Interviewer: The target is a YkgJ family cysteine cluster protein from an Omnitrophica bacterium.

Target sequence: MTEHIKQFVPSRVCLQCDGCCRFKSADSPWRPKLGPEESAGLAHKITGQDWLDDDGHVRALRSCGENLCRFFNPGDHTCQIYDNRPFECALYPFVLSRSPEGVDVYVHLSCPYVQDTQGSAVLEEYIGYLKGYFQTTAVLDFLGRNAALVHDYSTFFSELQHLFTIKGLRL

Starting nanobody, numbered sequentially: QVQLQESGGGLVQAGGSLRLSCAASGSSISGYLVGWYRQAPGKQRELVAVIGRRWTRYADSVKGRFTISRDNAKNTVYLQMDSLRPEDTAVYYCNARDLGADPYDYWGQGTQVTVSS

Backbone model:
Amino acid sequence: MTEHIKQFVPSRVCLQCDGCCRFKSADSPWRPKLGPEESAGLAHKITGQDWLDDDGHVRALRSCGENLCRFFNPGDHTCQIYDNRPFECALYPFVLSRSPEGVDVYVHLSCPYVQDTQGSAVLEEYIGYLKGYFQTTAVLDFLGRNAALVHDYSTFFSELQHLFTIKGLRL
Amino acid sequence: QVQLQESGGGLVQAGGSLRLSCAASGSSISGYLVGWYRQAPGKQRELVAVIGRRWTRYADSVKGRFTISRDNAKNTVYLQMDSLRPEDTAVYYCNARDLGADPYDYWGQGTQVTVSS
Repeated sequence: MTEHIKQFVPSRVCLQCDGCCRFKSADSPWRPKLGPEESAGLAHKITGQDWLDDDGHVRALRSCGENLCRFFNPGDHTCQIYDNRPFECALYPFVLSRSPEGVDVYVHLSCPYVQDTQGSAVLEEYIGYLKGYFQTTAVLDFLGRNAALVHDYSTFFSELQHLFTIKGLRL
Repeated sequence: QVQLQESGGGLVQAGGSLRLSCAASGSSISGYLVGWYRQAPGKQRELVAVIGRRWTRYADSVKGRFTISRDNAKNTVYLQMDSLRPEDTAVYYCNARDLGADPYDYWGQGTQVTVSS
């Protein structure tokens, strides 16, 4: 069980934004990845097959010249699984990356809401919240059981800004 | 579609200055993340500087010497390079990307900067 994370991007903004549901390619590393517990939980609620690839990423489907998350409906800007979004989707625009010091938290600067809130009290207060969230035993246990959700984003550092390192977590 | 054209490269003595320009055409790059990258022969392409809407970021090796700036009216991003060193010799590339988790990005063809001792 993962302690629920407060969402940084308000739902009204998020449900009108498709920036994290569209990809340059069907194998984009920015597609959300699910841990085994998350995928098993969704399997009880989702009909059909082949919504994850072999690495646990949600498949992106070619539609009208775009690569869209399998659960995104471009016609009405909805997510089929919004109320049950994977941890990575709920955390975005914040991401986790491995480093020699352990696990680092970054913010993705190309998120439109981050661009609009850069340097604001809203962003700074949420960063403070995240520091506390990632000190929570249940959250650290969840990440320990789901180490594959911590990626290596070093090739994307030009679009990421480092925020802090998670204390007490080694993967 | 966006097309990027770099200019302003050339040969300069160490300690000198150059200003690179990245002019965009086809569509506005206002609000895009725009970066300068460089690649020396036999080395991997590396980030030099990035400019967003309200912030800039620099590689440690160029901090204090290089300044990135944006002129949205001219649809152009600049890299002012001061106190140039021979190790700054490289082909400099402009990259622009729209907002989003995995947007398409656009690259220029590059401009050569050569710093002689």

Designer: All structures and outcomes here are computed predictions, and none comes from a binding measurement.

Interviewer: The first step is G100F, in the binder's CDR3. What does the glycine touch, and what happens?

Designer: Its backbone hydrogen bonds to the target's Ser110. The mutation is computed to be unfavorable, and no reliable binding mode emerges. Such a close approach probably leaves little room for a ring.

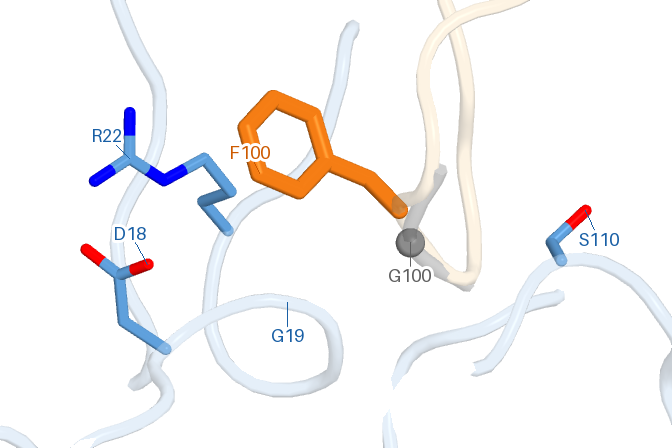
G100F near target Gly19, Arg22 and Ser110, with the old side chain gray, the new one orange and target residues blue. These views use one predicted model apiece and draw its polar contacts as dashes; some don't hold up in repeat predictions, and the text doesn't count them.

Interviewer: What about D105G, further along CDR3?

Designer: Asp105 only grazes the target's Lys24. The glycine version is far inferior by the score and cannot be placed with confidence. So faint a contact doesn't explain that, though the aspartate may support the loop's shape.

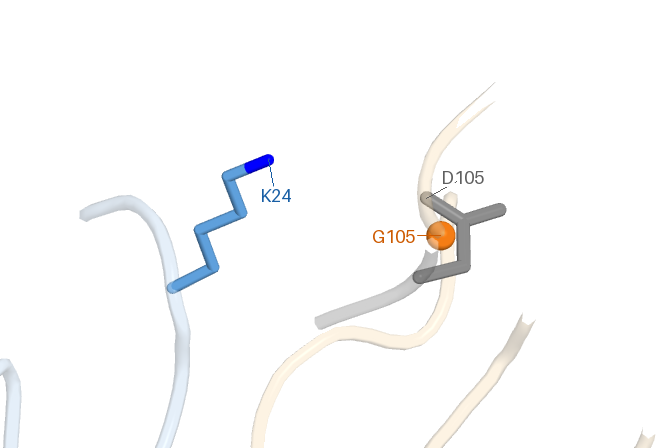
D105G beside target Lys24.

Interviewer: Next is G52I in CDR2, where the glycine just brushes the target's Gln115.

Designer: That is computed to be about neutral, so the starting design remains the running best. Isoleucine packs against target Leu109 and Gln115, and the binder's Arg57 gains a hydrogen bond to target Gln161, but its Leu33 leaves target Ser110. The gains and the loss may cancel.

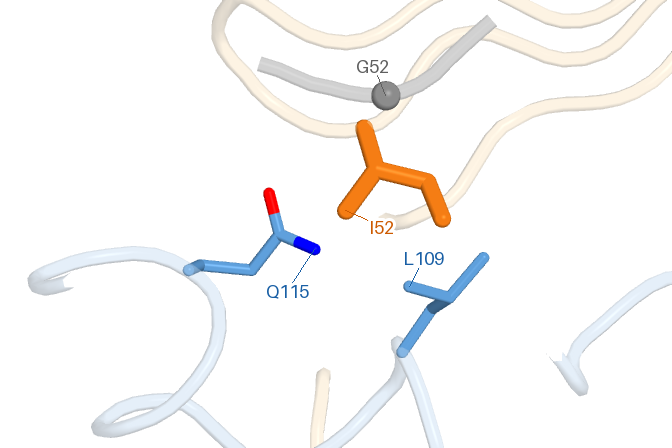
G52I with target Leu109 and Gln115.

Interviewer: How does R57Y+R97Q fare?

Designer: Arg57, in CDR2, hydrogen bonds to the target backbone at Phe157, Ser158 and Leu160. Arg97, in CDR3, forms a salt bridge with target Glu159. The pair is inferior by the score, with its placement uncertain. Removing positive charge opposite backbone carbonyls and a carboxylate is a plausible cause, but either mutation could be responsible.

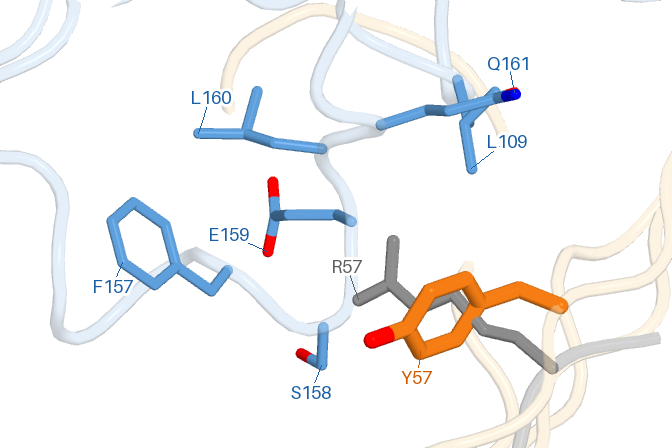
R57Y with target Leu109 and the stretch from Phe157 to Gln161.

Interviewer: And R53L+A101P?

Designer: Arg53, in CDR2, pairs with the target's Asp116 and hydrogen bonds through its backbone to Gln115. Ala101, in CDR3, rests against target Cys20, Trp30 and Tyr92 and shares a backbone hydrogen bond with Gly19. The combination is computed to be strongly unfavorable, leaving no trustworthy arrangement. Leucine cannot form a salt bridge and proline has no backbone NH to donate, so both are suspects.

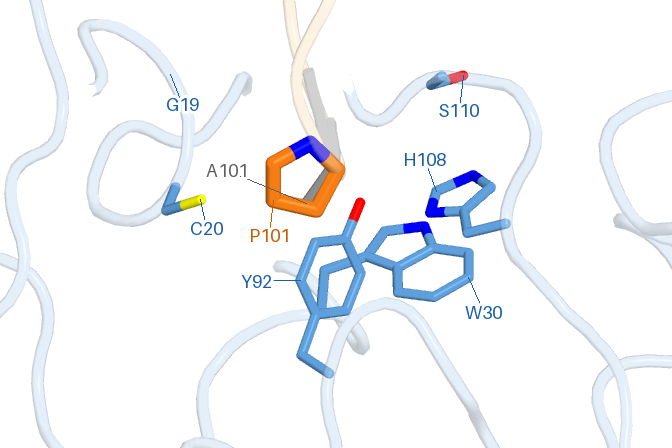
A101P among target Gly19, Cys20, Trp30 and Tyr92.

Interviewer: Then comes L33R+L99S. Where do those leucines sit?

Designer: Leu33, in CDR1, lies against the target's Ser110, while Leu99, in CDR3, covers Ser110, Pro112 and Gln115. By the score this step is inferior, and the model settles on no clear complex. The patch may prefer nonpolar cover, though the mutations cannot be judged separately.

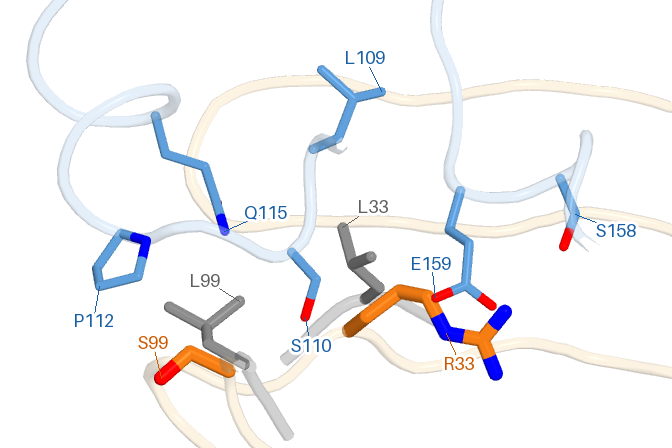
L33R+L99S near target Ser110, Pro112 and Gln115.

Interviewer: What does A101R do on its own?

Designer: It replaces the alanine that meets target Gly19, Cys20, Trp30 and Tyr92. This is computed to be favorable and becomes the running best. Arginine keeps the backbone bond and the packing, and adds a hydrogen bond to the backbone of Trp30. Its long chain can probably lie along the aromatic rings while its tip reaches a polar partner.

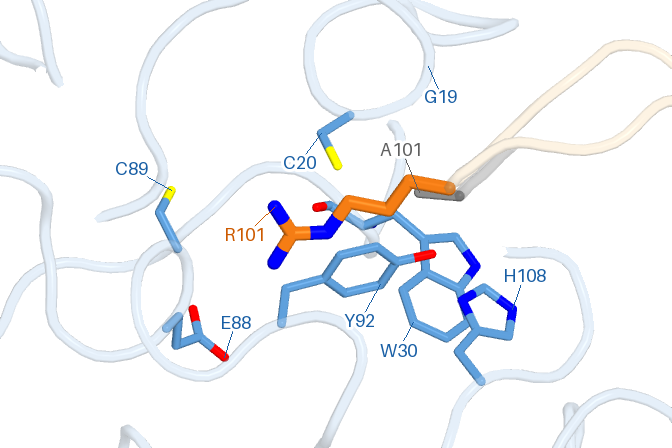
A101R with target Gly19, Cys20, Trp30, Glu88 and Tyr92.

Interviewer: On that background, R97K changes the residue that packs against the target's Glu159 and pairs with its charge.

Designer: Lysine is superior by the score and is carried forward. It keeps both the packing and the salt bridge, so the contacts don't reveal why. Its slimmer tip may simply fit more easily.

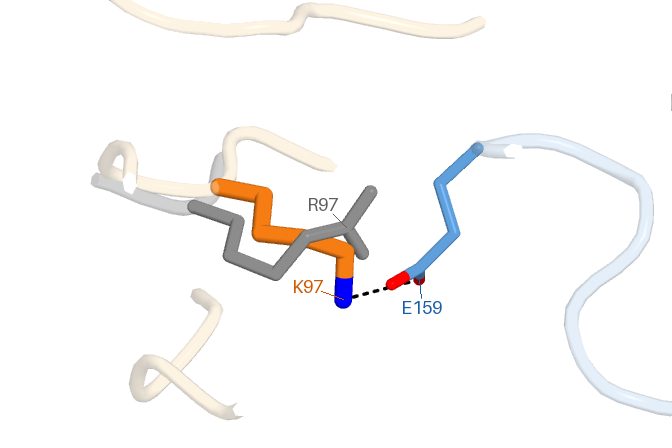
R97K opposite target Glu159.

Interviewer: What happens with L33V+G52P?

Designer: In the running best, Leu33 only skims target Gln115 and Glu159, and Gly52 skims Gln115. The step is computed to be unfavorable. Both new residues pack against target Leu109, but the binder's Arg54 loses a hydrogen bond to the backbone of target Asp116. Proline might distort CDR2, although valine could share the blame.

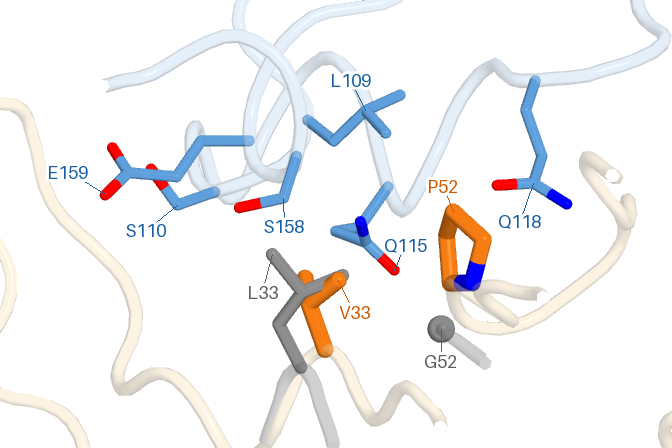
L33V+G52P near target Leu109, Gln115 and Glu159.

Interviewer: Now G52S+W55F, both in CDR2.

Designer: Gly52 makes that same light contact, while Trp55 lies against target Leu109 and Gln118 and hydrogen bonds to the latter. The pair is roughly level by the score and is not kept. Serine packs against Gln115, and phenylalanine retains the tryptophan's packing without its hydrogen bond. Either that bond matters little or serine makes up for it.

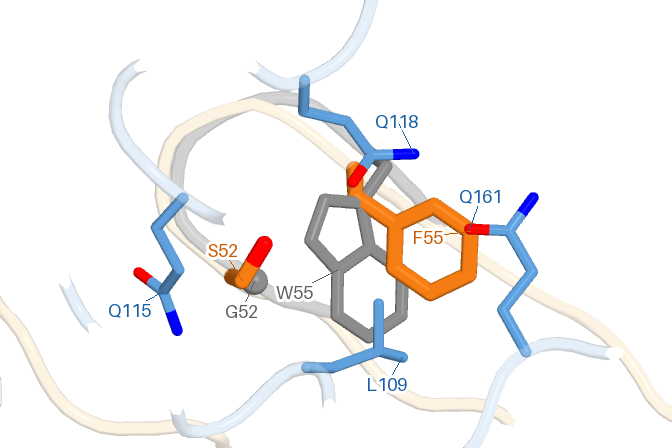
G52S+W55F with target Leu109, Gln115 and Gln118.

Interviewer: What about P103A in CDR3, where the proline has only a glancing contact with the target's Lys24?

Designer: It is computed to make little difference, and proline stays. Alanine is just as marginal to Lys24, and the loop apparently manages without the rigid ring.

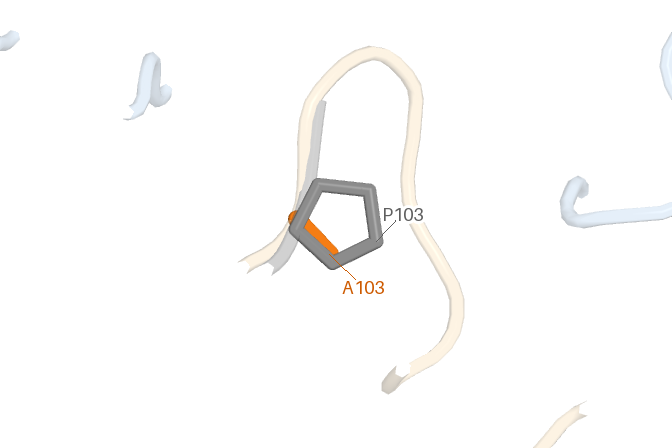
P103A, with no target residue close enough to be drawn.

Interviewer: How does W55S+R57K compare?

Designer: Trp55 has its contacts with target Leu109 and Gln118, and Arg57 now hydrogen bonds to the backbone of target Phe157 and Leu160. The new pair is superior by the score, making it the running best. Serine gives up the packing but still bonds to Gln118, and lysine preserves the backbone bonds. The binder's Lys97 loses its salt bridge to target Glu159, so the contacts don't account for the gain. Smaller side chains may let CDR2 settle better, but neither mutation can take the credit alone.

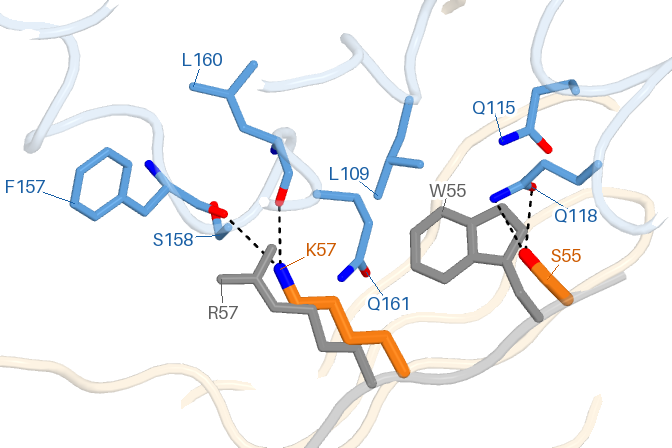
W55S+R57K with target Leu109, Gln118, Phe157 and Leu160.

Interviewer: Next, V34M+L99F.

Designer: Val34, in CDR1, has no persistent contact with the target, and Leu99 covers target Ser110, Pro112 and Gln115. This step is computed to be favorable, and both mutations join the running best. Phenylalanine covers the same patch, methionine makes no lasting contact, and the salt bridge from the binder's Lys97 to Glu159 returns. An aromatic ring may stack well on the proline, though methionine could be helping from within the nanobody.

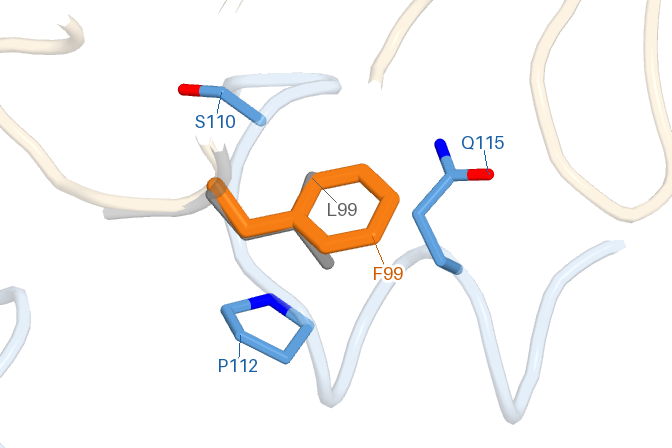
L99F against target Ser110, Pro112 and Gln115.

Interviewer: Y104F removes a hydroxyl from the CDR3 tyrosine that leans on the target's Lys24. What follows?

Designer: The two are about equal by the score, so tyrosine remains. Phenylalanine leans on Lys24 too, while the binder's Leu33 loses its packing with target Glu159. The ring seems to supply this contact without needing the hydroxyl.

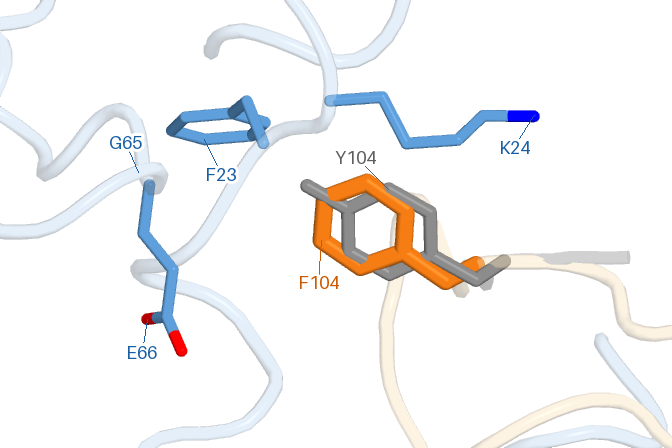
Y104F near target Phe23 and Lys24.

Interviewer: And D102N, in the same loop?

Designer: Asp102 nestles against target Phe23, Lys24 and Trp30, hydrogen bonds to Ser28 and the Lys24 backbone, and forms a salt bridge with Lys24. Asparagine is computed to be unfavorable. It keeps the packing and hydrogen bonds, even adding a backbone bond to Lys24, but loses the salt bridge. The binder's Asp105 takes over that pairing and Leu33 meets target Ser110, while its Ser55 and Lys97 lose their polar links to target Gln118 and Glu159. The charge is probably best placed at 102, where it may steady the wider interface.

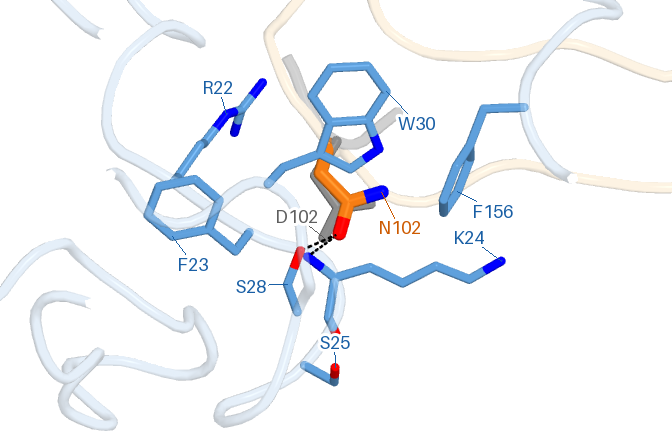
D102N among target Phe23, Lys24, Ser28 and Trp30.

Interviewer: What about V50K, at the start of CDR2?

Designer: Val50 is scarcely in contact with the target's Ser158. By the score, lysine is far inferior. It packs against Ser158, but the binder's framework Tyr37 stops doing so, and its Leu33 comes away from target Glu159. A long, charged side chain probably crowds these neighbors.

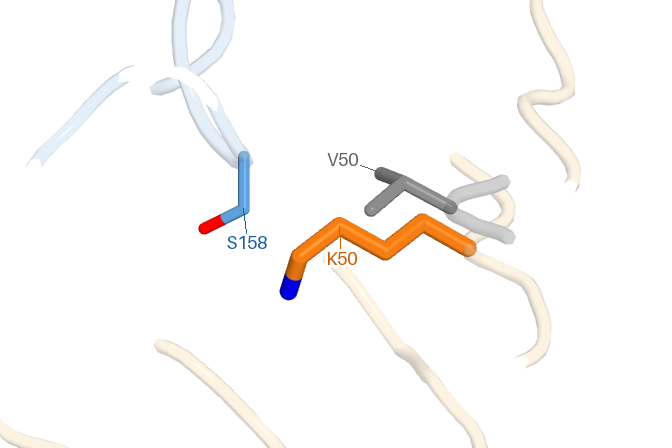
V50K beside target Ser158.

Interviewer: Which design comes out best overall?

Designer: The one carrying V34M+W55S+R57K+R97K+L99F+A101R. It is far superior to the start by the score, and its interface is predicted with confidence.

Final sequence: QVQLQESGGGLVQAGGSLRLSCAASGSSISGYLMGWYRQAPGKQRELVAVIGRRSTKYADSVKGRFTISRDNAKNTVYLQMDSLRPEDTAVYYCNAKDFGRDPYDYWGQGTQVTVSS

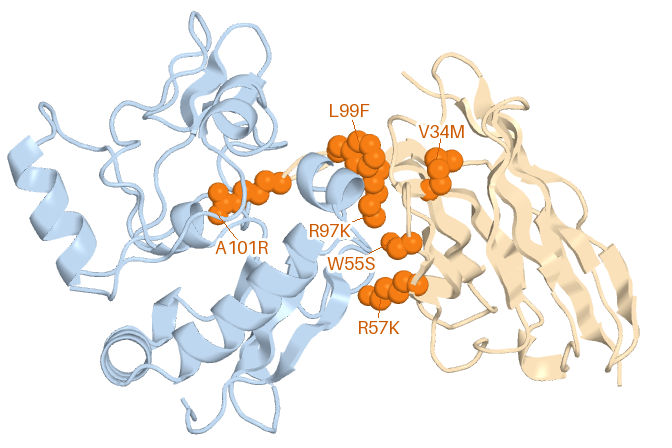
The final complex, with the target pale blue, the binder pale orange and side chains that differ from the start as orange spheres.

Interviewer: So what does this target want from a binder?

Designer: The predictions favor a closely fitted CDR3. That means glycine at 100 against target Ser110, arginine at 101 reaching along Trp30 and Tyr92, and aspartate at 102 pairing with Lys24. An aromatic ring suits 104, and a nonpolar residue at 99 covers Pro112, with phenylalanine favored in combination with the binder's Met34.

Around that loop, the favored design sets positive side chains against acidic groups and backbone carbonyls: binder Lys97 at target Glu159, Arg53 at Asp116, and Lys57 at Phe157 and Leu160. A small polar residue at 55 can serve target Gln118, while framework Tyr37 and Leu47 hold Ser158. Position 103 accepts alanine, and 52 accepts isoleucine.

The predictions argue against a bulky ring at 100, a neutral amide at 102, glycine at 105 and lysine at 50. Prolines at 52 or 101, polar replacements at 33 or 99, and loss of charge at 53, 57 or 97 also call for caution, though that evidence comes only from paired mutations.